# Designing a minibinder against superoxide dismutase

The target is superoxide dismutase: MHEPKPLSYTALDGLSERQLKEHHDVLYAGYVKKANEIEEKLKTADTASANATYSEFGELKREETFALNGIKLHEGYFANMSDQPNACEGLIRTLIERDFGSYEKWETEFKAAGIAGRGWVVLGYDFDEKCLRTILCDSHNQGGVWNMAALFIMDVYEHAYFLDYATARKAYIESFFKNLNWVHVNETLQRYQITV

The starting binder is: MTKEELEEFRYDYRDEMSEGGEFADLWEFLKEFIDLVLESELSEDDKDELIRLALTMFFIFAELDHIGDFDYDAVKEELMEEYEEFIEERNQ

Computed backbone of the complex, before any changes:
């Protein structure tokens, strides 16, 4: 049974309380509720009627990944921000410099992906290649790379910023970067036992 | 909010709108709501805020509609209540 995680702040620099409440309390909480409903329905879904054109089982399985990734991506996004933002230091800084050449080069690429994208931009760790990647995901269940840990997640769906910024996504991205919680990113690296 | 900006939004959600049903009906309500707000006596800042709120709720429910049915009448009612609160505050 999934439970929604509380939001640890009420407003951020450039992200209003109302914007954050609608995003967290309605959309994110909606994914948590829906994931639980899907898992319950799957316990009794008719697998004998499965087919490629349409079946209840098939639709539930498609909805499952959309809802689960909606949870995970939003939880990462909210955890990647703080009303006490902090600098990119420690292991994550070392890895960014190793894999992208400099923090500034990474940040430029990440922001460009945010302008180009339609859903998410994720800095992740590829366990097979043992390196960081910036990936662009146009949906909750599209664009991910298998065997990769998501470390730093930016939401660029209109729902993340439209109340505060309307169509000014670039301004939203600049504000997102004022509120970053790099301590959380380093804790995630430690939890996954990722090293240089 | 410009007409060009609204058309870009319609393009981004074109698949959801082409299927019809309650989500497409919410979009029709949204167009009427935007007209109501634009024709009101509210300040330009208040009109902008209400339109942004309406579109934000639309974006949220477009995502939730992908994974199931929701009470779209409740969304419409909430938007009308927000509008009435803004009108009431202006008259004070």
């Amino acid at each position: 049974m999934h439970e929604p995680k509380p939001l640890s702040y009420t407003a951020l620099d450039g992200l209003s309380e109302r914007q954050l409440k609608e995003h967290h309390d309605v959309l994110y909480a909606g994914y948590v509720k829906k994931a639980n409903e899907i898992e319950e329905k799957l316990k009794t879904a008719d697998t004998a009627s499965a087919n490629a054109t349409y079946s209840e089982f098939g639709e539930l399985k498609r909805e499952e990944t959309f809802a689960l990734n909606g949870i995970k991506l939003h939880e990462g996004y909210f955890a990647n921000m703080s009303d006490q933002p902090n600098a990119c230091e420690g292991l994550i800084r070392t890895l960014i410099e190793r894999d992208f050449g400099s923090y500034e080069k990474w940040e430029t690429e990440f922001k460009a992906a945010g302008i180009a994208g339609r859903g998410w931009v994720v800095l992740g760790y590829d366990f097979d290649e043992k390196c960081l990647r910036t990936i662009l995901c146009d949906s909750h269940n599209q664009g991910g790379v298998w065997n990769m840990a998501a470390l730093f997640i930016m939401d660029v769906y209109e729902h993340a910023y439209f109340l505060d910024y309307a169509t000014a996504r670039k301004a939203y991205i600049e504000s997102f970067f004022k509120n970053l919680n790099w301590v959380h990113v380093n804790e995630t690296l430690q939890r996954y036992q990722i090293t240089v | 909010m410009t007409k060009e900006e609204l058309e870009e939004f319609r393009y981004d959600y074109r698949d959801e709108m082409s299927e019809g049903g309650e989500f497409a009906d919410l979009w029709e309500f949204l167009k009427e709501f935007i007209d109501l707000v634009l024709e009101s006596e509210l300040s330009e800042d208040d009109k902008d805020e209400l339109i942004r709120l309406a579109l934000t709720m639309f974006f949220i429910f477009a995502e939730l509609d992908h994974i199931g049915d929701f009470d779209y009448d409740a969304v419409k009612e909430e938007l009308m209540e927000e509008y009435e609160e803004f009108i009431e505050e202006r008259n004070q």

All structures and outcomes here come from computed models of the complex and assessments of their interfaces, not from measurements.

## Helix 3 and the adjoining loop

What happens when the starting binder takes Phe9→Met, Phe23→Ile, Arg52→Lys and Leu53→Tyr?

It ranks lower, so the starting design remains the current lead. On binder helix 3, Arg52 hydrogen-bonds to the backbone of target Leu163 and Asp164. Lysine, lacking arginine's broad hydrogen-bonding head, only rests against Leu163. That loss may outweigh the new contact between binder Met9 and target Phe162.

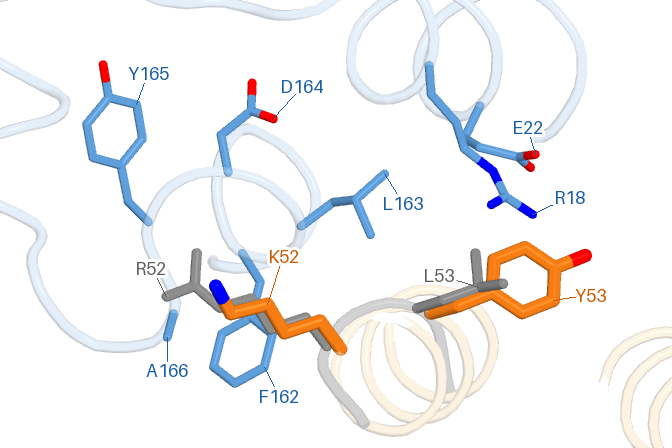
Arg52→Lys and Leu53→Tyr, with old side chains gray, new ones orange, and target residues including Arg18, Leu163 and Asp164 blue. Each close-up shows one of several predicted models, with close polar atoms joined by dashes; the description keeps to bonds found in a majority of the models.

How do Met1→Ile, Arg52→Val, Leu53→Tyr and Glu63→Val fare?

This step scores far below the current lead and yields no reliable pose. Valine's side chain cannot reproduce Arg52's hydrogen bonds or the one from binder Glu63 to target Tyr31, which may explain the drop.

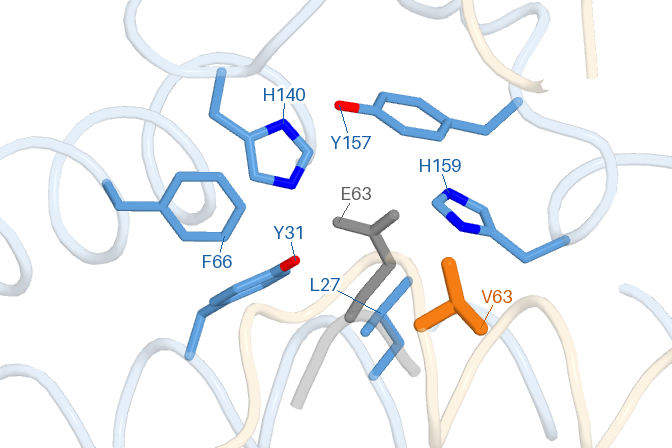
Glu63→Val, overlaid on the earlier pose near target Tyr31 and Tyr157.

What follows from Arg10→Trp, Glu39→Ser, Ile67→Gly and Tyr72→His?

The design ranks far higher and becomes the current lead. Glycine gives up the loop isoleucine's contacts with target Tyr31 and Lys34, while His72 on helix 4 hydrogen-bonds to the backbone of target Arg118 and Asp138, where tyrosine made no lasting contact. The binder shifts, and its Glu7 and Arg14 form salt bridges with target Arg18 and Glu22. A more flexible loop may permit this, but no change is isolated.

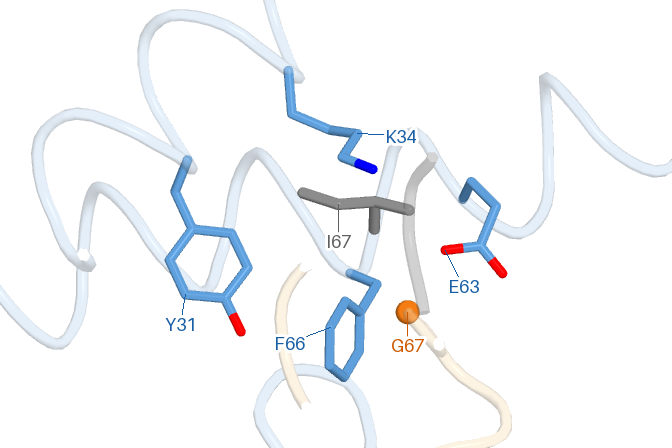
Ile67→Gly beside target Tyr31, Lys34, Glu63 and Phe66.

What if Gly67→Ile and His72→Tyr restore two original residues?

The modelled interface deteriorates. Ile67 again lies against target Tyr31, Lys34 and Phe66, but Tyr72 disengages, the pose moves and both helix 1 salt bridges disappear. Gly67 and His72 therefore appear useful as a pair, and both stay.

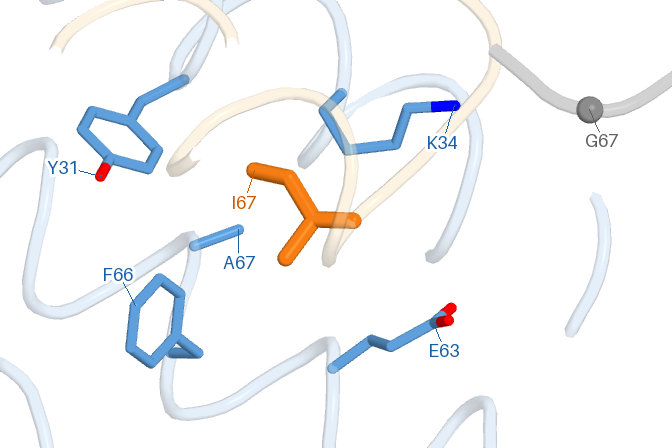
Gly67→Ile near target Tyr31, Lys34 and Phe66, with the old binder overlaid on the new pose.

## Contacts along helices 1 and 3

Where do Glu7→Leu, Leu55→Ala and Gly68→Asp leave the design?

It scores below the current lead. Leucine cannot keep Glu7's salt bridge to target Arg18, although Ala55 still meets target Phe162. In the shifted pose, Gly68's backbone hydrogen bond to target Glu63 gives way to Asp68 grazing target Lys41. The lost polar contacts plausibly contribute.

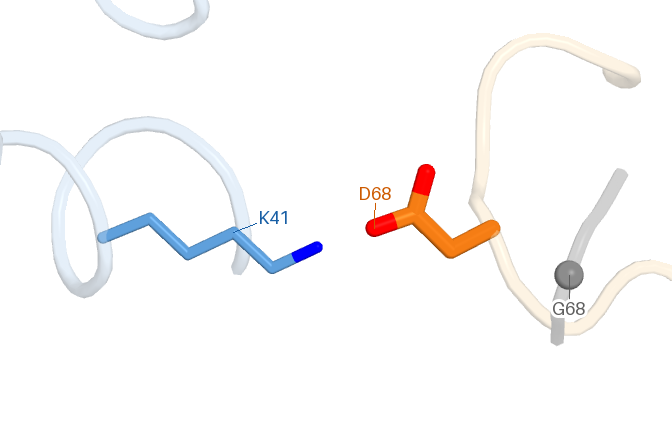
Gly68→Asp near target Lys41, with the old binder overlaid on the new pose.

What is the effect of Glu7→Leu, Tyr11→Phe and Leu64→Ala?

The step is predicted to be very harmful, leaving the binder's placement uncertain. The first two changes remove groups that bonded to target Arg18. Alanine is probably too short to cover target Leu27, Gly30 and Tyr31 as Leu64 did.

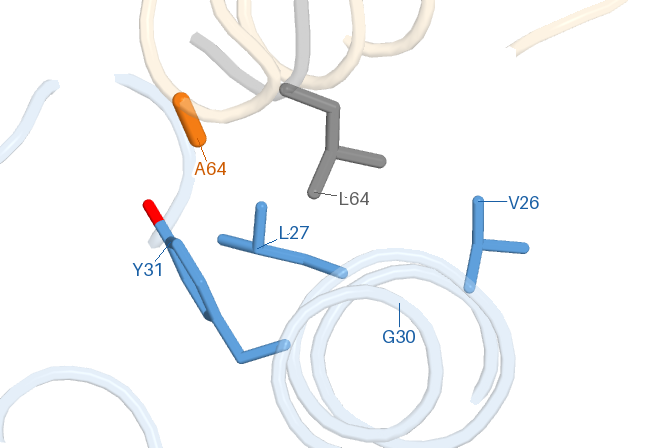
Leu64→Ala beside target Leu27, Gly30 and Tyr31.

How does the binder respond to Arg52→Ser, Phe61→His and Glu63→Lys?

It ranks far lower, without a dependable pose. In the current lead, binder Glu63 hydrogen-bonds to target Tyr31, His140 and His159, a role that positively charged lysine probably cannot fill. Arg52's contact with target Leu163 and Phe61's with target Val26 may also suffer.

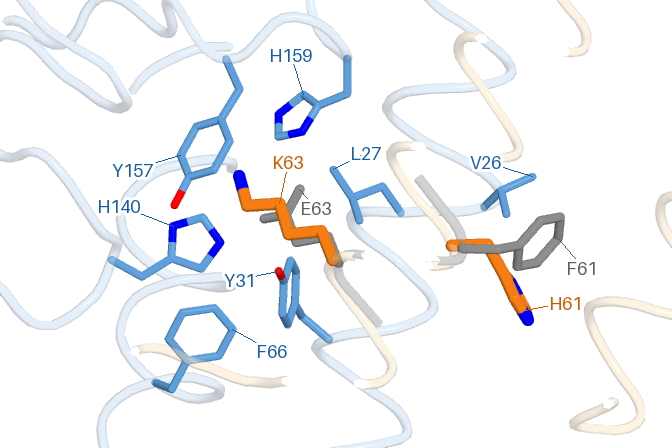
Glu63→Lys and Phe61→His, overlaid on the earlier pose near target Val26, Tyr31 and His159.

What comes of Glu49→Arg, Leu53→Arg, Phe59→His and Gly68→Ile?

The result is a far poorer predicted binder that cannot be placed with confidence. Both arginines replace residues near target Arg18, suggesting charge repulsion. Histidine also offers a more polar ring where Phe59 met target Glu158 and Phe162.

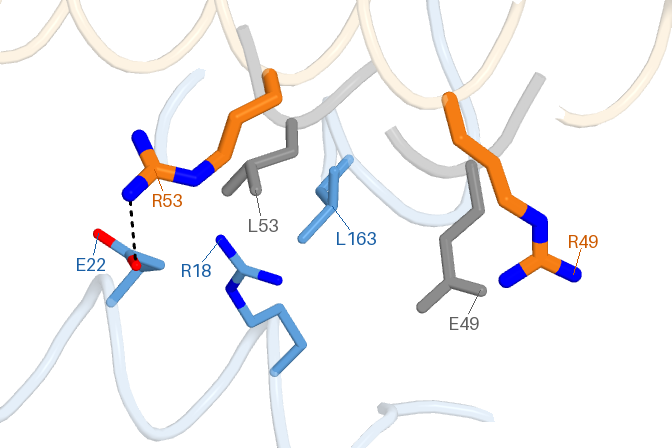
Leu53→Arg and Glu49→Arg near target Arg18, Glu22 and Leu163.

How do Leu53→Met, Gly67→Phe, Val75→Gly and Lys76→Tyr compare with the current lead?

They score far below it. Phe67 touches a much wider surface than glycine, including target Tyr31, Lys34 and Ile38. However, Tyr76 loses lysine's salt bridge to target Glu158, and Gly75 may loosen helix 4. Added contact alone does not ensure a higher rank.

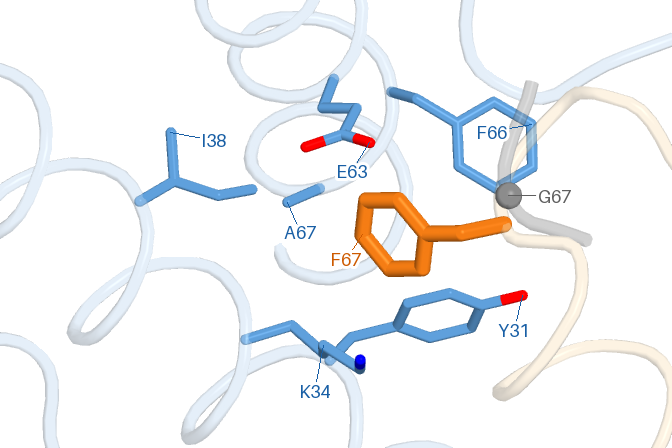
Gly67→Phe among target Tyr31, Lys34, Ile38 and Phe66.

## The middle of helix 3 and its neighbours

What do Glu7→Ile, Ile60→Lys, Glu63→Lys and Phe70→Leu do?

They are predicted to be very harmful, and no trustworthy pose emerges. Ile60 sat against target Glu22, Val26 and Leu27, a partly hydrophobic patch where burying lysine could be costly. The step also removes the binder glutamates that engaged target Arg18 and Tyr31.

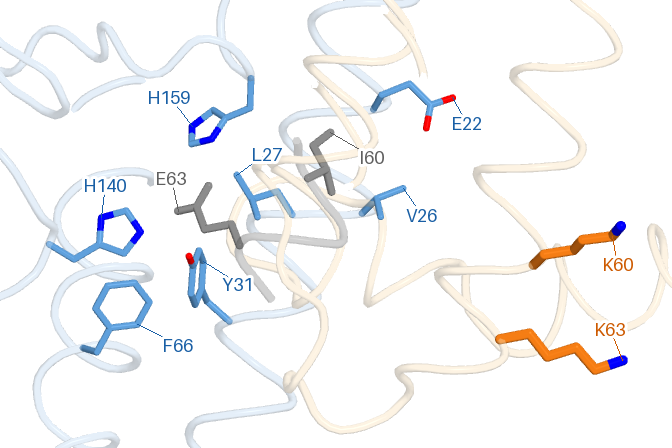
Glu63→Lys and Ile60→Lys, overlaid on the earlier pose near target Val26, Leu27 and Tyr31.

What happens with Arg14→Phe, Glu49→Asp and Glu63→Met?

The modelled interface deteriorates sharply. Met63 fits against target Phe66, His140 and Tyr157 but makes none of glutamate's hydrogen bonds. The binder shifts and loses both helix 1 salt bridges, with Phe14 out of steady contact. Nonpolar packing seems a poor substitute for these interactions.

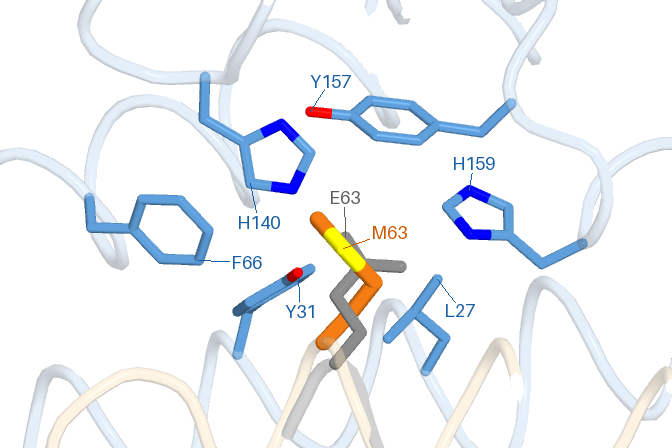
Glu63→Met among target Tyr31, Phe66, His140 and Tyr157.

How does the pair Leu53→Asp and Phe59→Tyr fare?

It ranks far lower, with the binder's position unresolved. Leu53 lay against target Arg18, Glu22 and Leu163, so aspartate may sacrifice packing and repel Glu22. Tyrosine's added hydroxyl might also fit poorly near target Glu158 and Phe162.

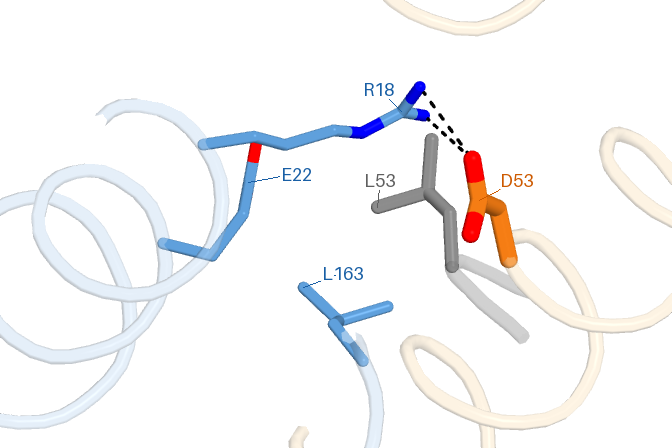
Leu53→Asp beside target Arg18, Glu22 and Leu163.

## The periphery and the patch around target Tyr31

What results from Glu19→Asp, Glu44→Asp and Ala74→Gly?

The modelled interface improves, making this the current lead. Glu19 only brushed target Lys33, and none of the new residues holds a target contact. Elsewhere, binder Phe59 gains target His159 and binder His66 hydrogen-bonds to target Glu63, while other contacts fade, including Gly68's bond. The benefit is presumably indirect.

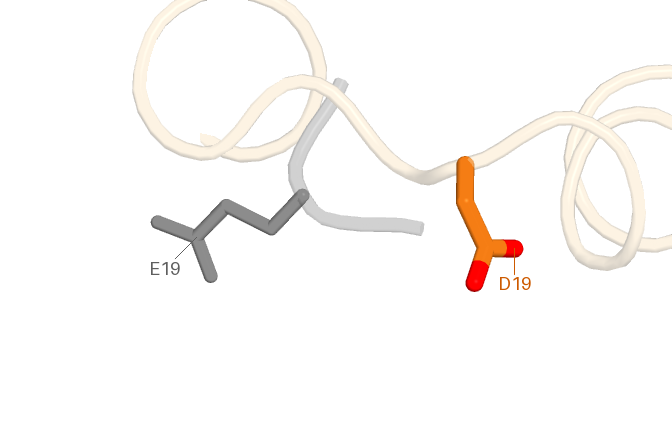
Glu19→Asp, with the old binder overlaid on the new pose and no target residue close enough to draw.

Where do Glu7→Tyr, Arg14→Phe and Glu63→Trp rank?

They rank far lower and give no convincing pose. Tyrosine lacks the charge that paired Glu7 with target Arg18, and tryptophan may be too bulky for glutamate's place beside target Tyr31 and Tyr157.

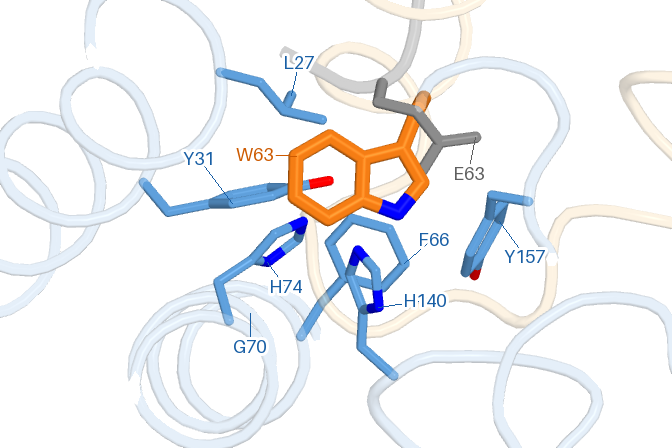
Glu63→Trp, overlaid on the earlier pose near target Tyr31, His140 and Tyr157.

What about Arg52→Lys, Ile60→Leu, Glu63→Asp and Tyr83→Leu?

This is a far poorer predicted binder. Leu60 and Asp63 remain engaged, the latter hydrogen-bonding to target His159. But Lys52 loses arginine's bonds to the target backbone, and Leu83 loses tyrosine's contacts with target Phe162 and Ala166. Weakening that edge may be the cost.

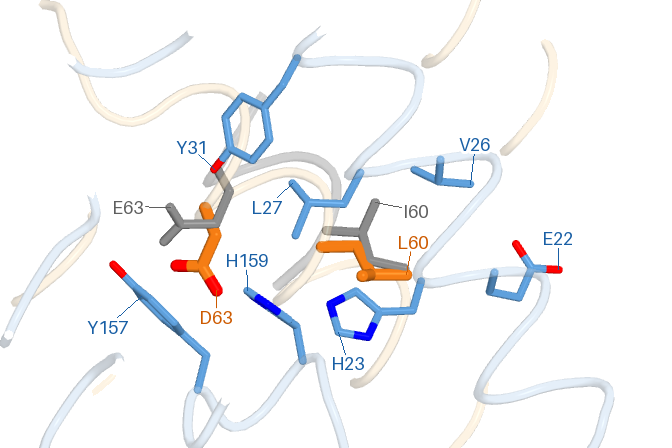
Glu63→Asp and Ile60→Leu near target Val26, Leu27, Tyr31 and His159.

How do Phe59→Ala, Glu63→Asp and Lys76→Ser affect the design?

It scores far below the current lead. Asp63 hydrogen-bonds to target Tyr31 and His140, but Ala59 keeps only target His159, losing Glu158 and Phe162. Ser76 forfeits the salt bridge to target Glu158. These losses could explain the result without aspartate being responsible.

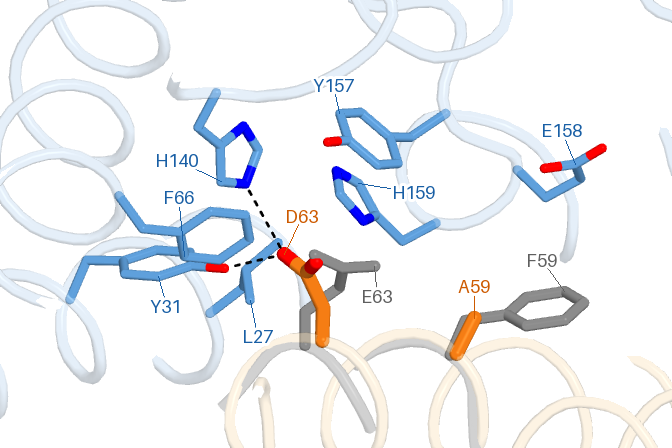
Glu63→Asp and Phe59→Ala near target Tyr31, His140, Glu158 and His159.

What follows from Tyr13→Lys and Glu41→Asp?

The design ranks higher and becomes the current lead. Neither position, on helix 1 and in a loop respectively, steadily touches the target before or after. Binder Leu53 gains contact with target Arg18, but the contacts offer no clear explanation.

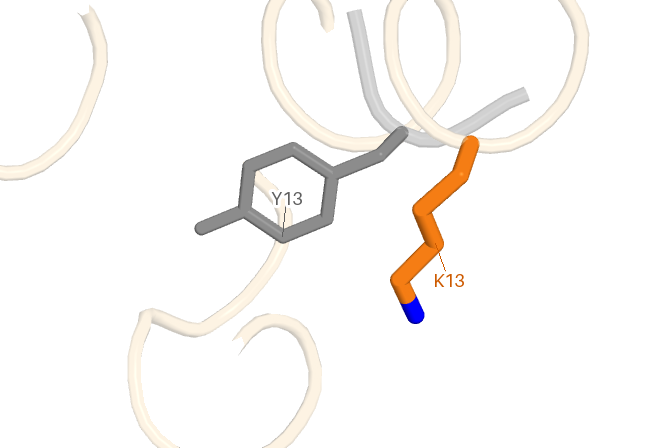
Tyr13→Lys, with no target residue close enough to draw.

What is the effect of Glu63→Val, Leu64→Trp and Asp65→Ala?

The step is predicted to be very harmful, with no reliable placement. Valine removes the side-chain hydrogen bond to target Tyr31, and tryptophan may crowd the surface Leu64 covered at target Leu27, Gly30 and Tyr31.

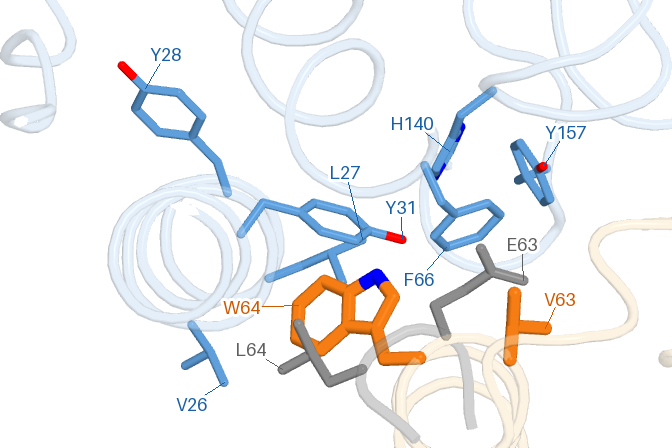
Leu64→Trp and Glu63→Val, overlaid on the earlier pose near target Leu27, Tyr31 and Tyr157.

## The whole interface

The best design ranks far higher than the start and has a confidently predicted interface. It carries Arg10→Trp, Tyr13→Lys, Glu19→Asp, Glu39→Ser, Glu41→Asp, Glu44→Asp, Ile67→Gly, Tyr72→His and Ala74→Gly.

Its sequence is: MTKEELEEFWYDKRDEMSDGGEFADLWEFLKEFIDLVLSSDLSDDDKDELIRLALTMFFIFAELDHGGDFDHDGVKEELMEEYEEFIEERNQ

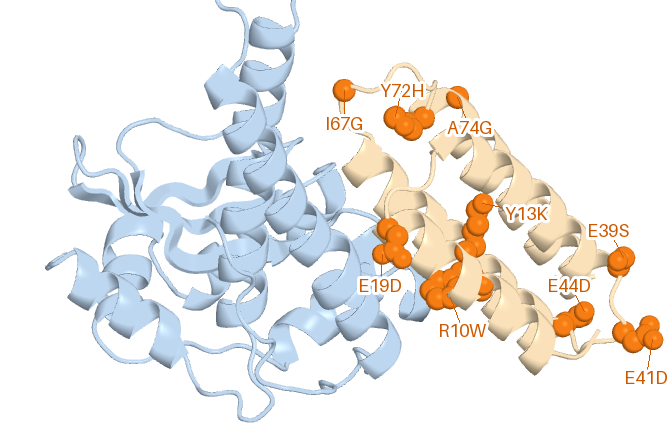
The final complex, with the target pale blue, the binder pale orange and side chains that differ from the start as orange spheres.

The predictions favor a hydrophobic face on binder helix 3: Leu53 against target Arg18 and Leu163, aromatic Phe59 against target His159 and Phe162, and aliphatic Ile60 and Leu64 around target Leu27. They also favor two polar anchors, binder Glu63 bonding to target Tyr31 and binder Arg52 to the backbone of target Leu163 and Asp164.

Around this core, they favor complementary charges, with binder Glu7 and Glu49 facing target Arg18, binder Arg14 facing target Glu22, and binder Lys76 facing target Glu158. Binder Tyr83 adds a ring against target Phe162. The binder's Gly67 and His72 are preferred as a pair, although His72 has no steady contact in the final model.

The predictions disfavor designs that remove these bonds, enlarge binder position 67, put charge on the hydrophobic face or resize Phe59 or Leu64. Every step replacing binder Glu63 ranks far lower, but changes always come in groups, so each single-position preference remains an inference.